# Fitting a small helical binder to a DUF4136 protein

How can a binder cover an oily patch surrounded by charges? This site, on a DUF4136 domain-containing protein from Mucilaginibacter, mixes aromatic and aliphatic side chains with acidic loops and basic residues. Burying the former is favorable, but stripping water from the latter has a price.

Target sequence: MNWRVTLGVLCMLMVFGSCAESFKQIPPDKFNDTIAKRKDIKTSDELIKAYYQYRQYYSETDARPRLNITSRKLDSGDYEITAIDTITNDDALAAEKIVMIATRKAETWKALDIKYNWKAREGYGSSEWGTGN

Starting minibinder, 79 residues: EDRLRRRLRRILKLVEDEPPFADRALFRLRALRARVAASGGADADEAVERIDEVLRMVQLRKHGRRDPEVTERARAAVQ

Structure prediction before any mutation:
Amino acid sequence: MNWRVTLGVLCMLMVFGSCAESFKQIPPDKFNDTIAKRKDIKTSDELIKAYYQYRQYYSETDARPRLNITSRKLDSGDYEITAIDTITNDDALAAEKIVMIATRKAETWKALDIKYNWKAREGYGSSEWGTGN
Amino acid sequence: EDRLRRRLRRILKLVEDEPPFADRALFRLRALRARVAASGGADADEAVERIDEVLRMVQLRKHGRRDPEVTERARAAVQ
Repeated sequence: MNWRVTLGVLCMLMVFGSCAESFKQIPPDKFNDTIAKRKDIKTSDELIKAYYQYRQYYSETDARPRLNITSRKLDSGDYEITAIDTITNDDALAAEKIVMIATRKAETWKALDIKYNWKAREGYGSSEWGTGN
Repeated sequence: EDRLRRRLRRILKLVEDEPPFADRALFRLRALRARVAASGGADADEAVERIDEVLRMVQLRKHGRRDPEVTERARAAVQ
């Protein structure tokens, strides 16, 4: 099926076809230090949960995260893991998204890239994923 | 008031330990400040002052800067 939009409105969708969400990068080094010797993390789901456990020592809230986790294996063999935390106890944040690229070797994991963005509640900015809107 | 200080303490600690979260912290703090200022109560001015002390620290850390006096004022504001 043709993914192009109707011929009459030439490139309106292409002007907005920049579907890439903005993200802020988090250096993975500190998290990697905490998991460098761990062999008990068996799945990508367990890996991102370990990241949230690591985050709990630095958490802005006492509430346990309400995570929706999805993952896929990239052509490289690495994992792309997305966790969405629905935030219910903050004035301005409706949700946070973490996207982690990770590799697994010899029963250990290493995060290669960690990035995050968030959604604003209605009235506090854009309701779309971003980093300040 | 205790809830506000506890919340500010957690934000301050996160930004001190993980500076890349400074942008989200600024977003949260600005929204909180606007709500507190709009409340109009006598306690609102003191609460805004506490938020402003934390904002100053977070703003500096977003830009990779450290100022010991600003940091100590922010820590005092959240005690």

Every structure and outcome here is computed, and none is measured in the laboratory. Each mutant is compared with the parent sequence, the best design up to that point.

## 1. Asp23Val

The binder's Asp23, in helix 2, lies against the target's Lys24 and forms a salt bridge with it. What happens with a nonpolar valine?

Result: The mutant ranks far worse, and no reliable pose emerges. Losing the charge pair is a likely cause, and valine may also suit this early turn of the helix poorly.

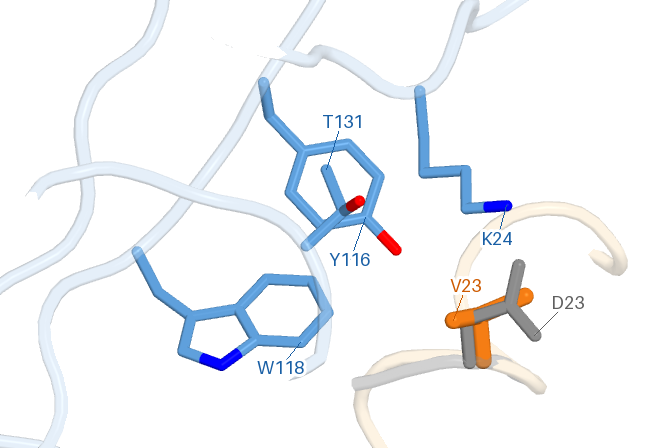
Asp23Val overlaid on the parent's pose near target Lys24, Tyr116 and Trp118, with the old side chain gray, the new one orange and target residues blue. Here and below, any dashes link polar atoms that lie close in one sampled model; the text goes by what most predictions agree on, which may be fewer bonds.

## 2. Gln59Arg

Gln59, in the binder's helix 3, has no lasting contact with the target. Does a positive charge here matter?

Result: The ranking is essentially unchanged, and the parent stays. Arginine makes no lasting contact either.

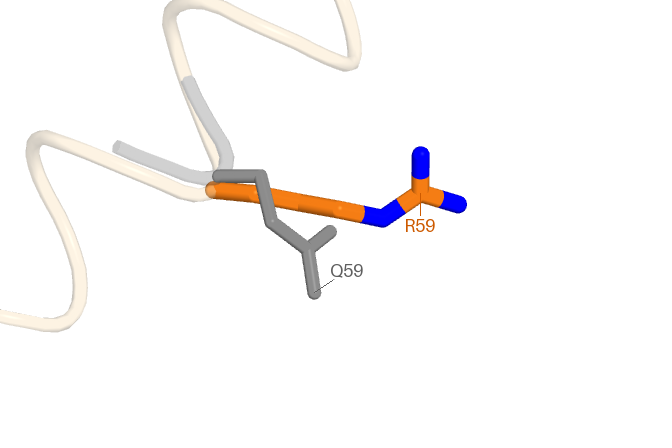
Gln59Arg, with no target residue near enough to draw.

## 3. Phe27Tyr

The binder's Phe27, in helix 2, rests on the target's Ala92, Leu93, Trp118, Ala120 and Tyr124. What does adding a hydroxyl do?

Result: The mutation is predicted to destabilize the complex. The ring keeps most of its neighbors but trades Tyr124 for Gly132. A polar tip may be awkward on this largely nonpolar patch.

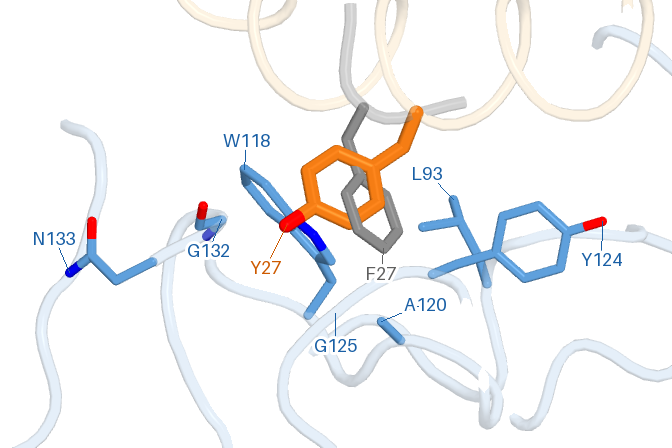
Phe27Tyr among target Leu93, Trp118, Ala120, Tyr124 and Gly132.

## 4. Leu32Ile

Leu32, in the binder's helix 2, only grazes the target's Asp91. Does moving its branch point make a difference?

Result: The mutant ranks level with the parent and is not kept. Isoleucine brushes Asp91 just as lightly.

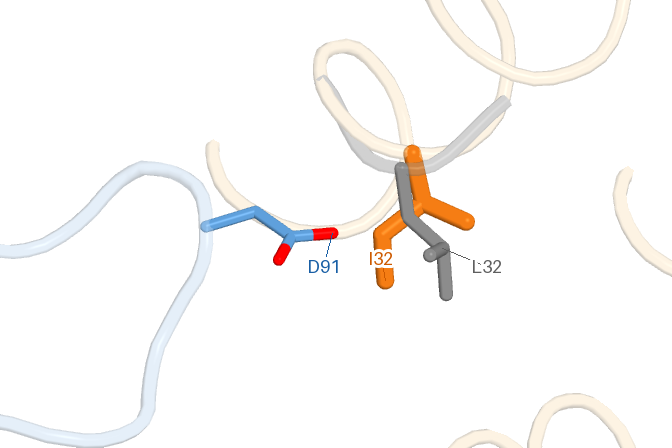
Leu32Ile beside target Asp91.

## 5. Asp17Glu

The binder's Asp17, in helix 1, leans on the target's Tyr58 and hydrogen-bonds to Lys30 through its backbone. What follows if the acid grows by one methylene?

Result: The mutant is predicted to bind more tightly and becomes the parent sequence. The Lys30 bond remains, the Tyr58 contact drops out, and the binder's Arg10 gains a hydrogen bond to the backbone of target Glu60. Glutamate's greater reach and stronger helix preference may help, though the contacts do not settle the cause.

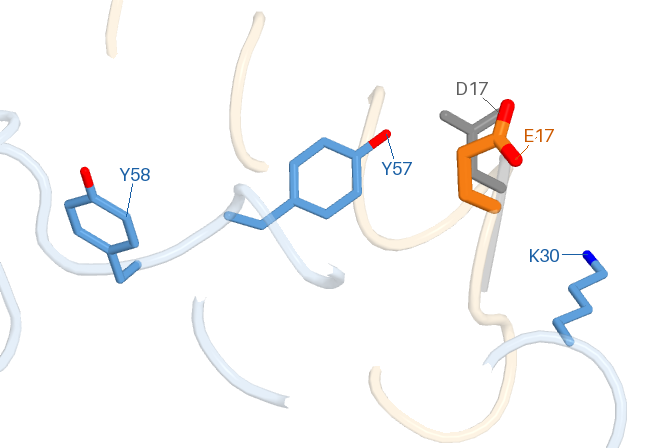
Asp17Glu near target Lys30, Tyr57 and Tyr58.

## 6. Leu14Ala

In this parent, Leu14 of helix 1 sits against the target's Tyr57. How does a lone methyl group compare?

Result: Binding is predicted to be weaker. Alanine makes no lasting contact, so lost nonpolar packing is the likely cost. The binder's Arg10 also loses its bond to the Glu60 backbone.

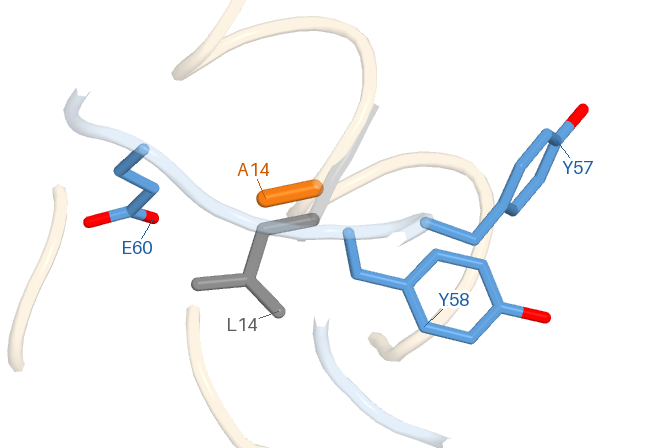
Leu14Ala near target Tyr57, Tyr58 and Glu60.

## 7. Asp23Val

With Glu17 in place, the binder's Asp23 still pairs with the target's Lys24. How does valine fare in this background?

Result: It again ranks far worse, with no dependable pose. The repeat supports a need for the aspartate, probably for its charge.

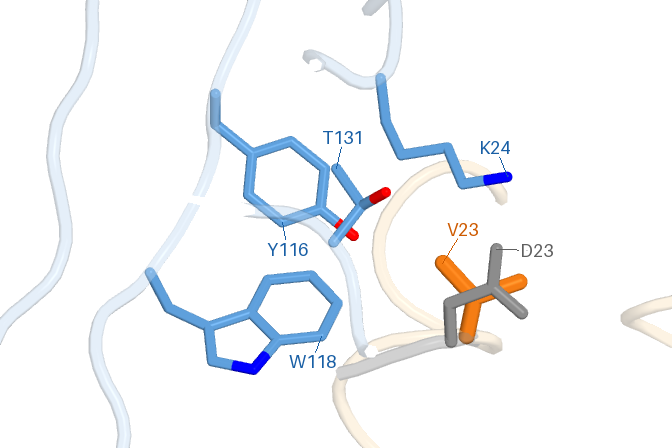
Asp23Val overlaid on the parent's pose near target Lys24, Tyr116 and Trp118.

## 8. Ala22Pro

Ala22, early in the binder's helix 2, makes no consistent target contact. What does proline do here?

Result: The ranking falls steeply, and the model cannot place the binder with confidence. Contacts do not explain this. Proline's ring may distort the backbone between Phe21 and Asp23, both interface residues.

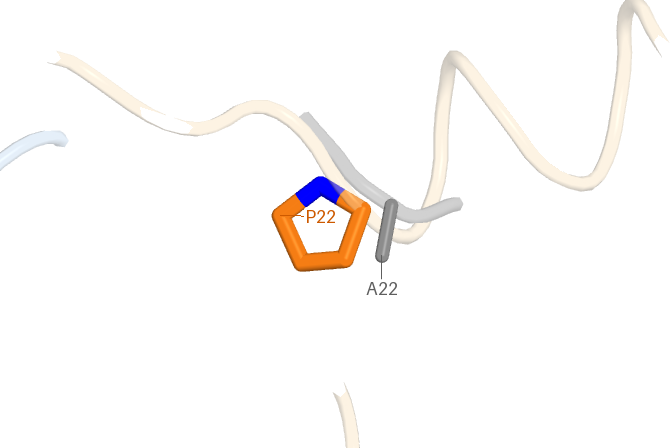
Ala22Pro, with no target residue near enough to draw.

## 9. Arg35Lys

The binder's Arg35, in helix 2, touches the target's Asp91 and forms a salt bridge with it. Does the kind of cation matter?

Result: Predicted binding is about the same, so the parent stands. Lysine keeps both interactions, suggesting that either cation serves. The binder's Lys13 and Glu17 now touch target Tyr58, while Arg10 loses its Glu60 backbone bond.

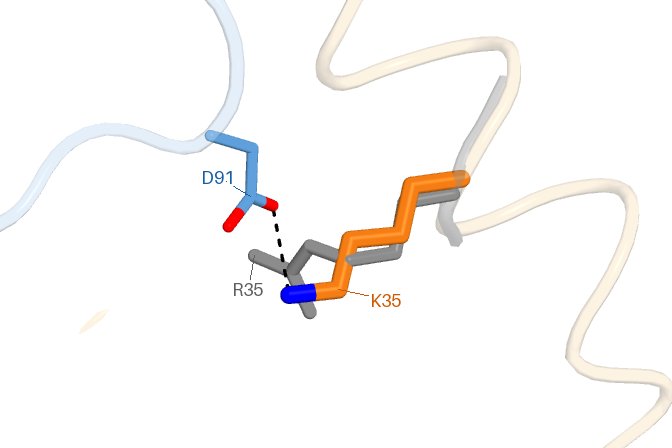
Arg35Lys beside target Asp91.

## 10. Arg28Trp

Arg28, in the binder's helix 2, forms salt bridges with the target's Glu60 and Asp90 and lies along Asp90 and Leu93. What happens with a large, neutral ring?

Result: The mutation is predicted to destabilize the complex severely. Tryptophan touches Leu93 and hydrogen-bonds to Asp90, but the salt bridges are gone. New contacts elsewhere, including binder Arg7 pairing with Asp90, apparently cannot replace a cation at this spot.

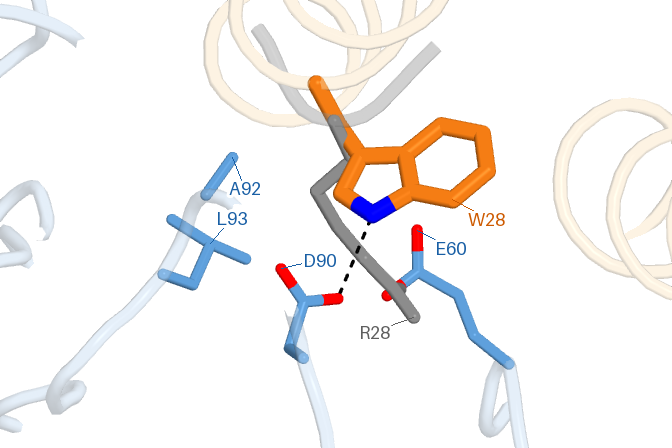
Arg28Trp among target Glu60, Asp90, Ala92 and Leu93.

## 11. Leu32Met

The binder's Leu32 still just skims the target's Asp91. What does a flexible methionine change?

Result: The ranking hardly moves, and the mutation is dropped. Methionine has no lasting contact, and polar links shift elsewhere to no net effect. Arg10's Glu60 backbone bond is lost here too, so it seems to count for little.

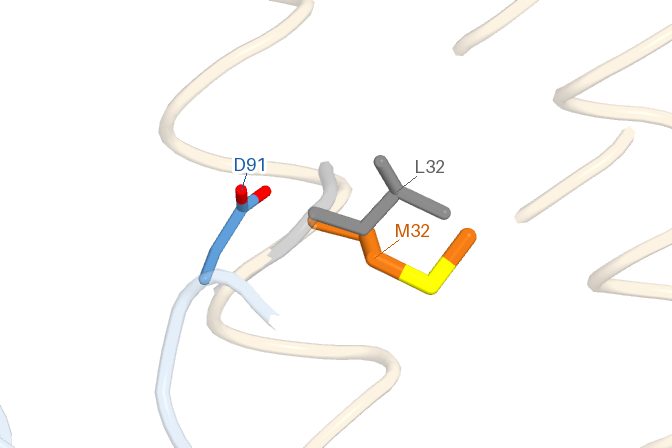
Leu32Met near target Asp91.

## 12. Arg24Ser

The binder's Arg24, in helix 2, lies on the target's Leu93, Tyr116 and Trp118. It forms a salt bridge with Glu96 but also sits near the positive Arg55. How does a small, neutral serine compare?

Result: The mutant ranks better and becomes the parent sequence. Serine touches Tyr116 and Trp118, and its backbone hydrogen-bonds to Tyr116. The binder's Asp23 now reaches Trp118, Arg9 pairs with Glu60, and Arg10 bonds to Thr61 in place of the Glu60 backbone. Relief from repulsion and a closer fit probably outweigh the lost salt bridge.

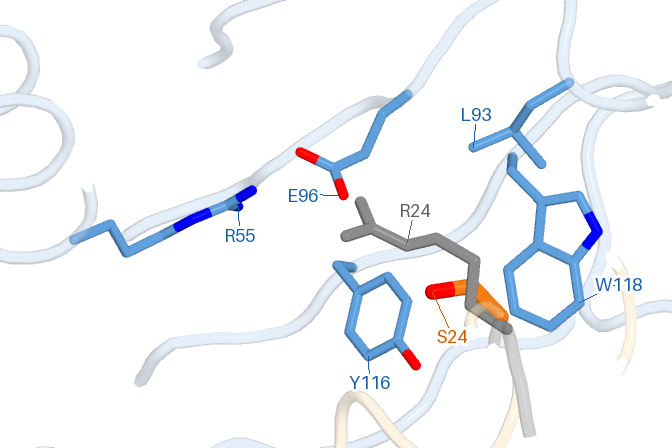
Arg24Ser among target Arg55, Leu93, Glu96, Tyr116 and Trp118.

## 13. Ala22Gly

The binder's Ala22 now has a faint contact with the target's Tyr116. What follows from removing its methyl group?

Result: The mutant ranks far worse and has no trustworthy pose. So light a contact hardly explains that. Glycine loosens a helix and proline constrains it, so both outcomes suggest that alanine maintains the local backbone shape.

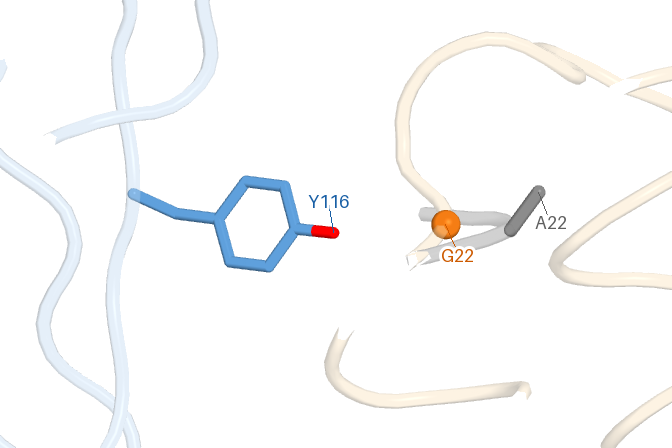
Ala22Gly overlaid on the parent's pose near target Tyr116.

## 14. Phe27Ile

The binder's Phe27 still spans the target's Ala92, Leu93, Trp118, Ala120 and Tyr124. How does a smaller, aliphatic side chain fare?

Result: Predicted binding is comparable, and phenylalanine stays. Isoleucine retains only the Trp118 contact, so the contacts alone would not suggest a tie. Staying nonpolar may matter more than covering the patch, although tyrosine's test uses a different parent.

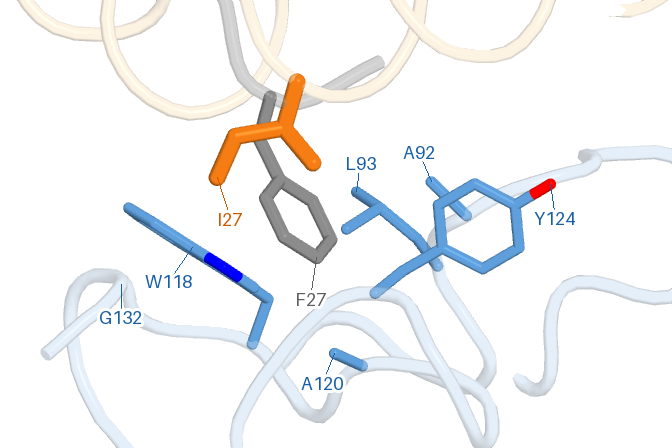
Phe27Ile among target Ala92, Leu93, Trp118, Ala120 and Tyr124.

## 15. Arg9Gln

Arg9, in the binder's helix 1, forms a salt bridge with the target's Glu60. What is the effect of a neutral amide?

Result: The mutant ranks about equally and is set aside. Glutamine has no lasting contact, and the binder's Arg10 loses its bond to Thr61. These links probably add little, perhaps because water competes for them.

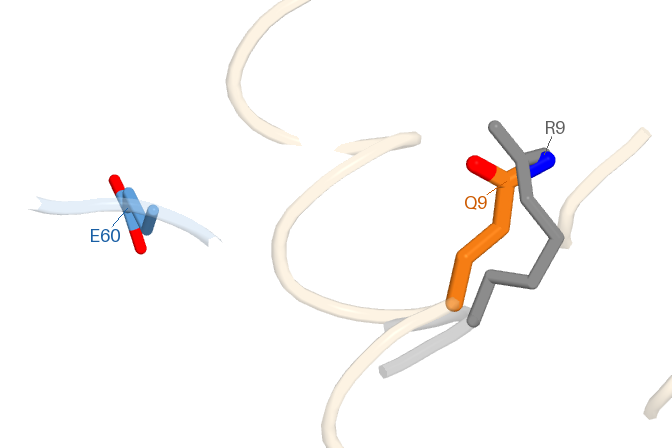
Arg9Gln near target Glu60.

## 16. Arg28Tyr

In this parent, the binder's Arg28 touches the target's Asp90 and Leu93, with a salt bridge to Asp90. How does a phenol compare?

Result: It ranks far worse, and no convincing pose is found. As with tryptophan, the likely problem is an uncharged, rigid ring beside an acidic loop.

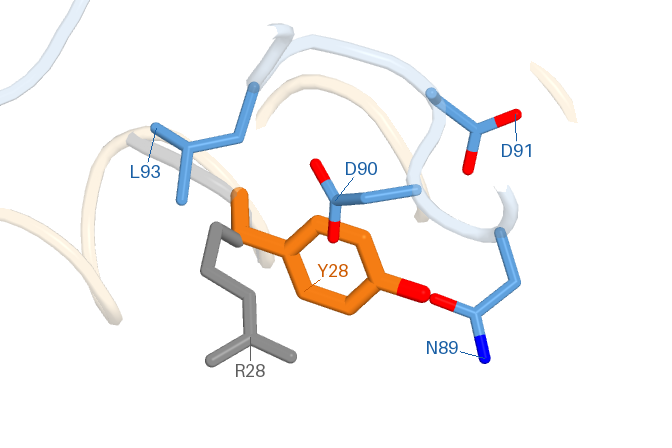
Arg28Tyr overlaid on the parent's pose near target Asp90, Asp91 and Leu93.

## 17. Phe21Val

Phe21, near the start of the binder's helix 2, nestles against the target's Ile26, Arg55 and Tyr116. What happens with the smaller valine?

Result: The mutant is predicted to bind much more weakly. Valine reaches only Tyr116, and hydrogen bonds vanish from binder Arg10 to Thr61, Glu17 to Lys30, and Ser24 to Tyr116. The ring probably seats the surrounding interface.

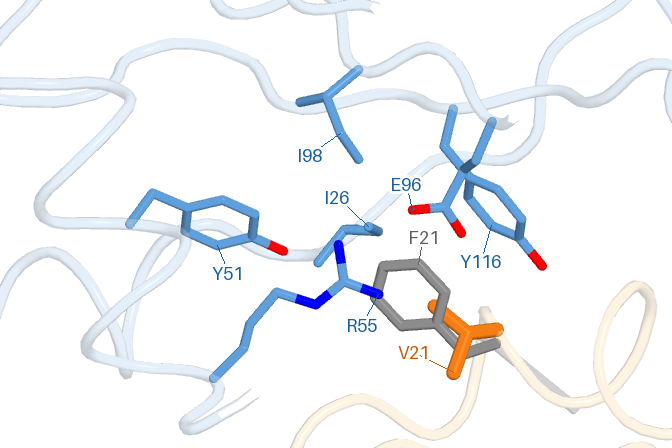
Phe21Val among target Ile26, Tyr51, Arg55, Ile98 and Tyr116.

## What this target wants

The best design is Asp17Glu/Arg24Ser, which ranks far better than the start and has a confidently predicted interface.

Final sequence: EDRLRRRLRRILKLVEEEPPFADSALFRLRALRARVAASGGADADEAVERIDEVLRMVQLRKHGRRDPEVTERARAAVQ

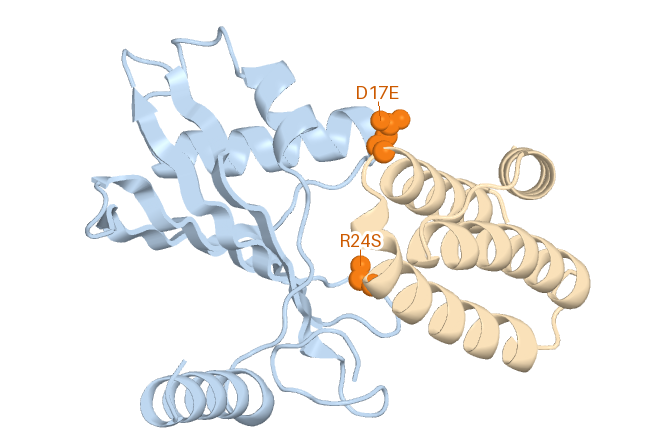
The final complex, with the target pale blue, the binder pale orange and the side chains that differ from the start as orange spheres.

The predictions favor an interface carried mainly by the binder's helix 2. It needs a large ring at 21 against target Ile26, Arg55 and Tyr116, an acid at 23 for Lys24, and arginine at 28 for Asp90. A small, neutral residue suits 24, and a nonpolar one suits 27, over Trp118. In helix 1, they favor leucine at 14 and glutamate at 17, which in the final model also forms a salt bridge with target Lys30.

Binder positions 9, 32 and 59 tolerate the changes tried, and 35 accepts either arginine or lysine opposite Asp91. The predictions argue against proline or glycine at 22, valine at 21 or 23, alanine at 14, tyrosine at 27, aromatic rings at 28, and a long cation at 24 near the target's Arg55.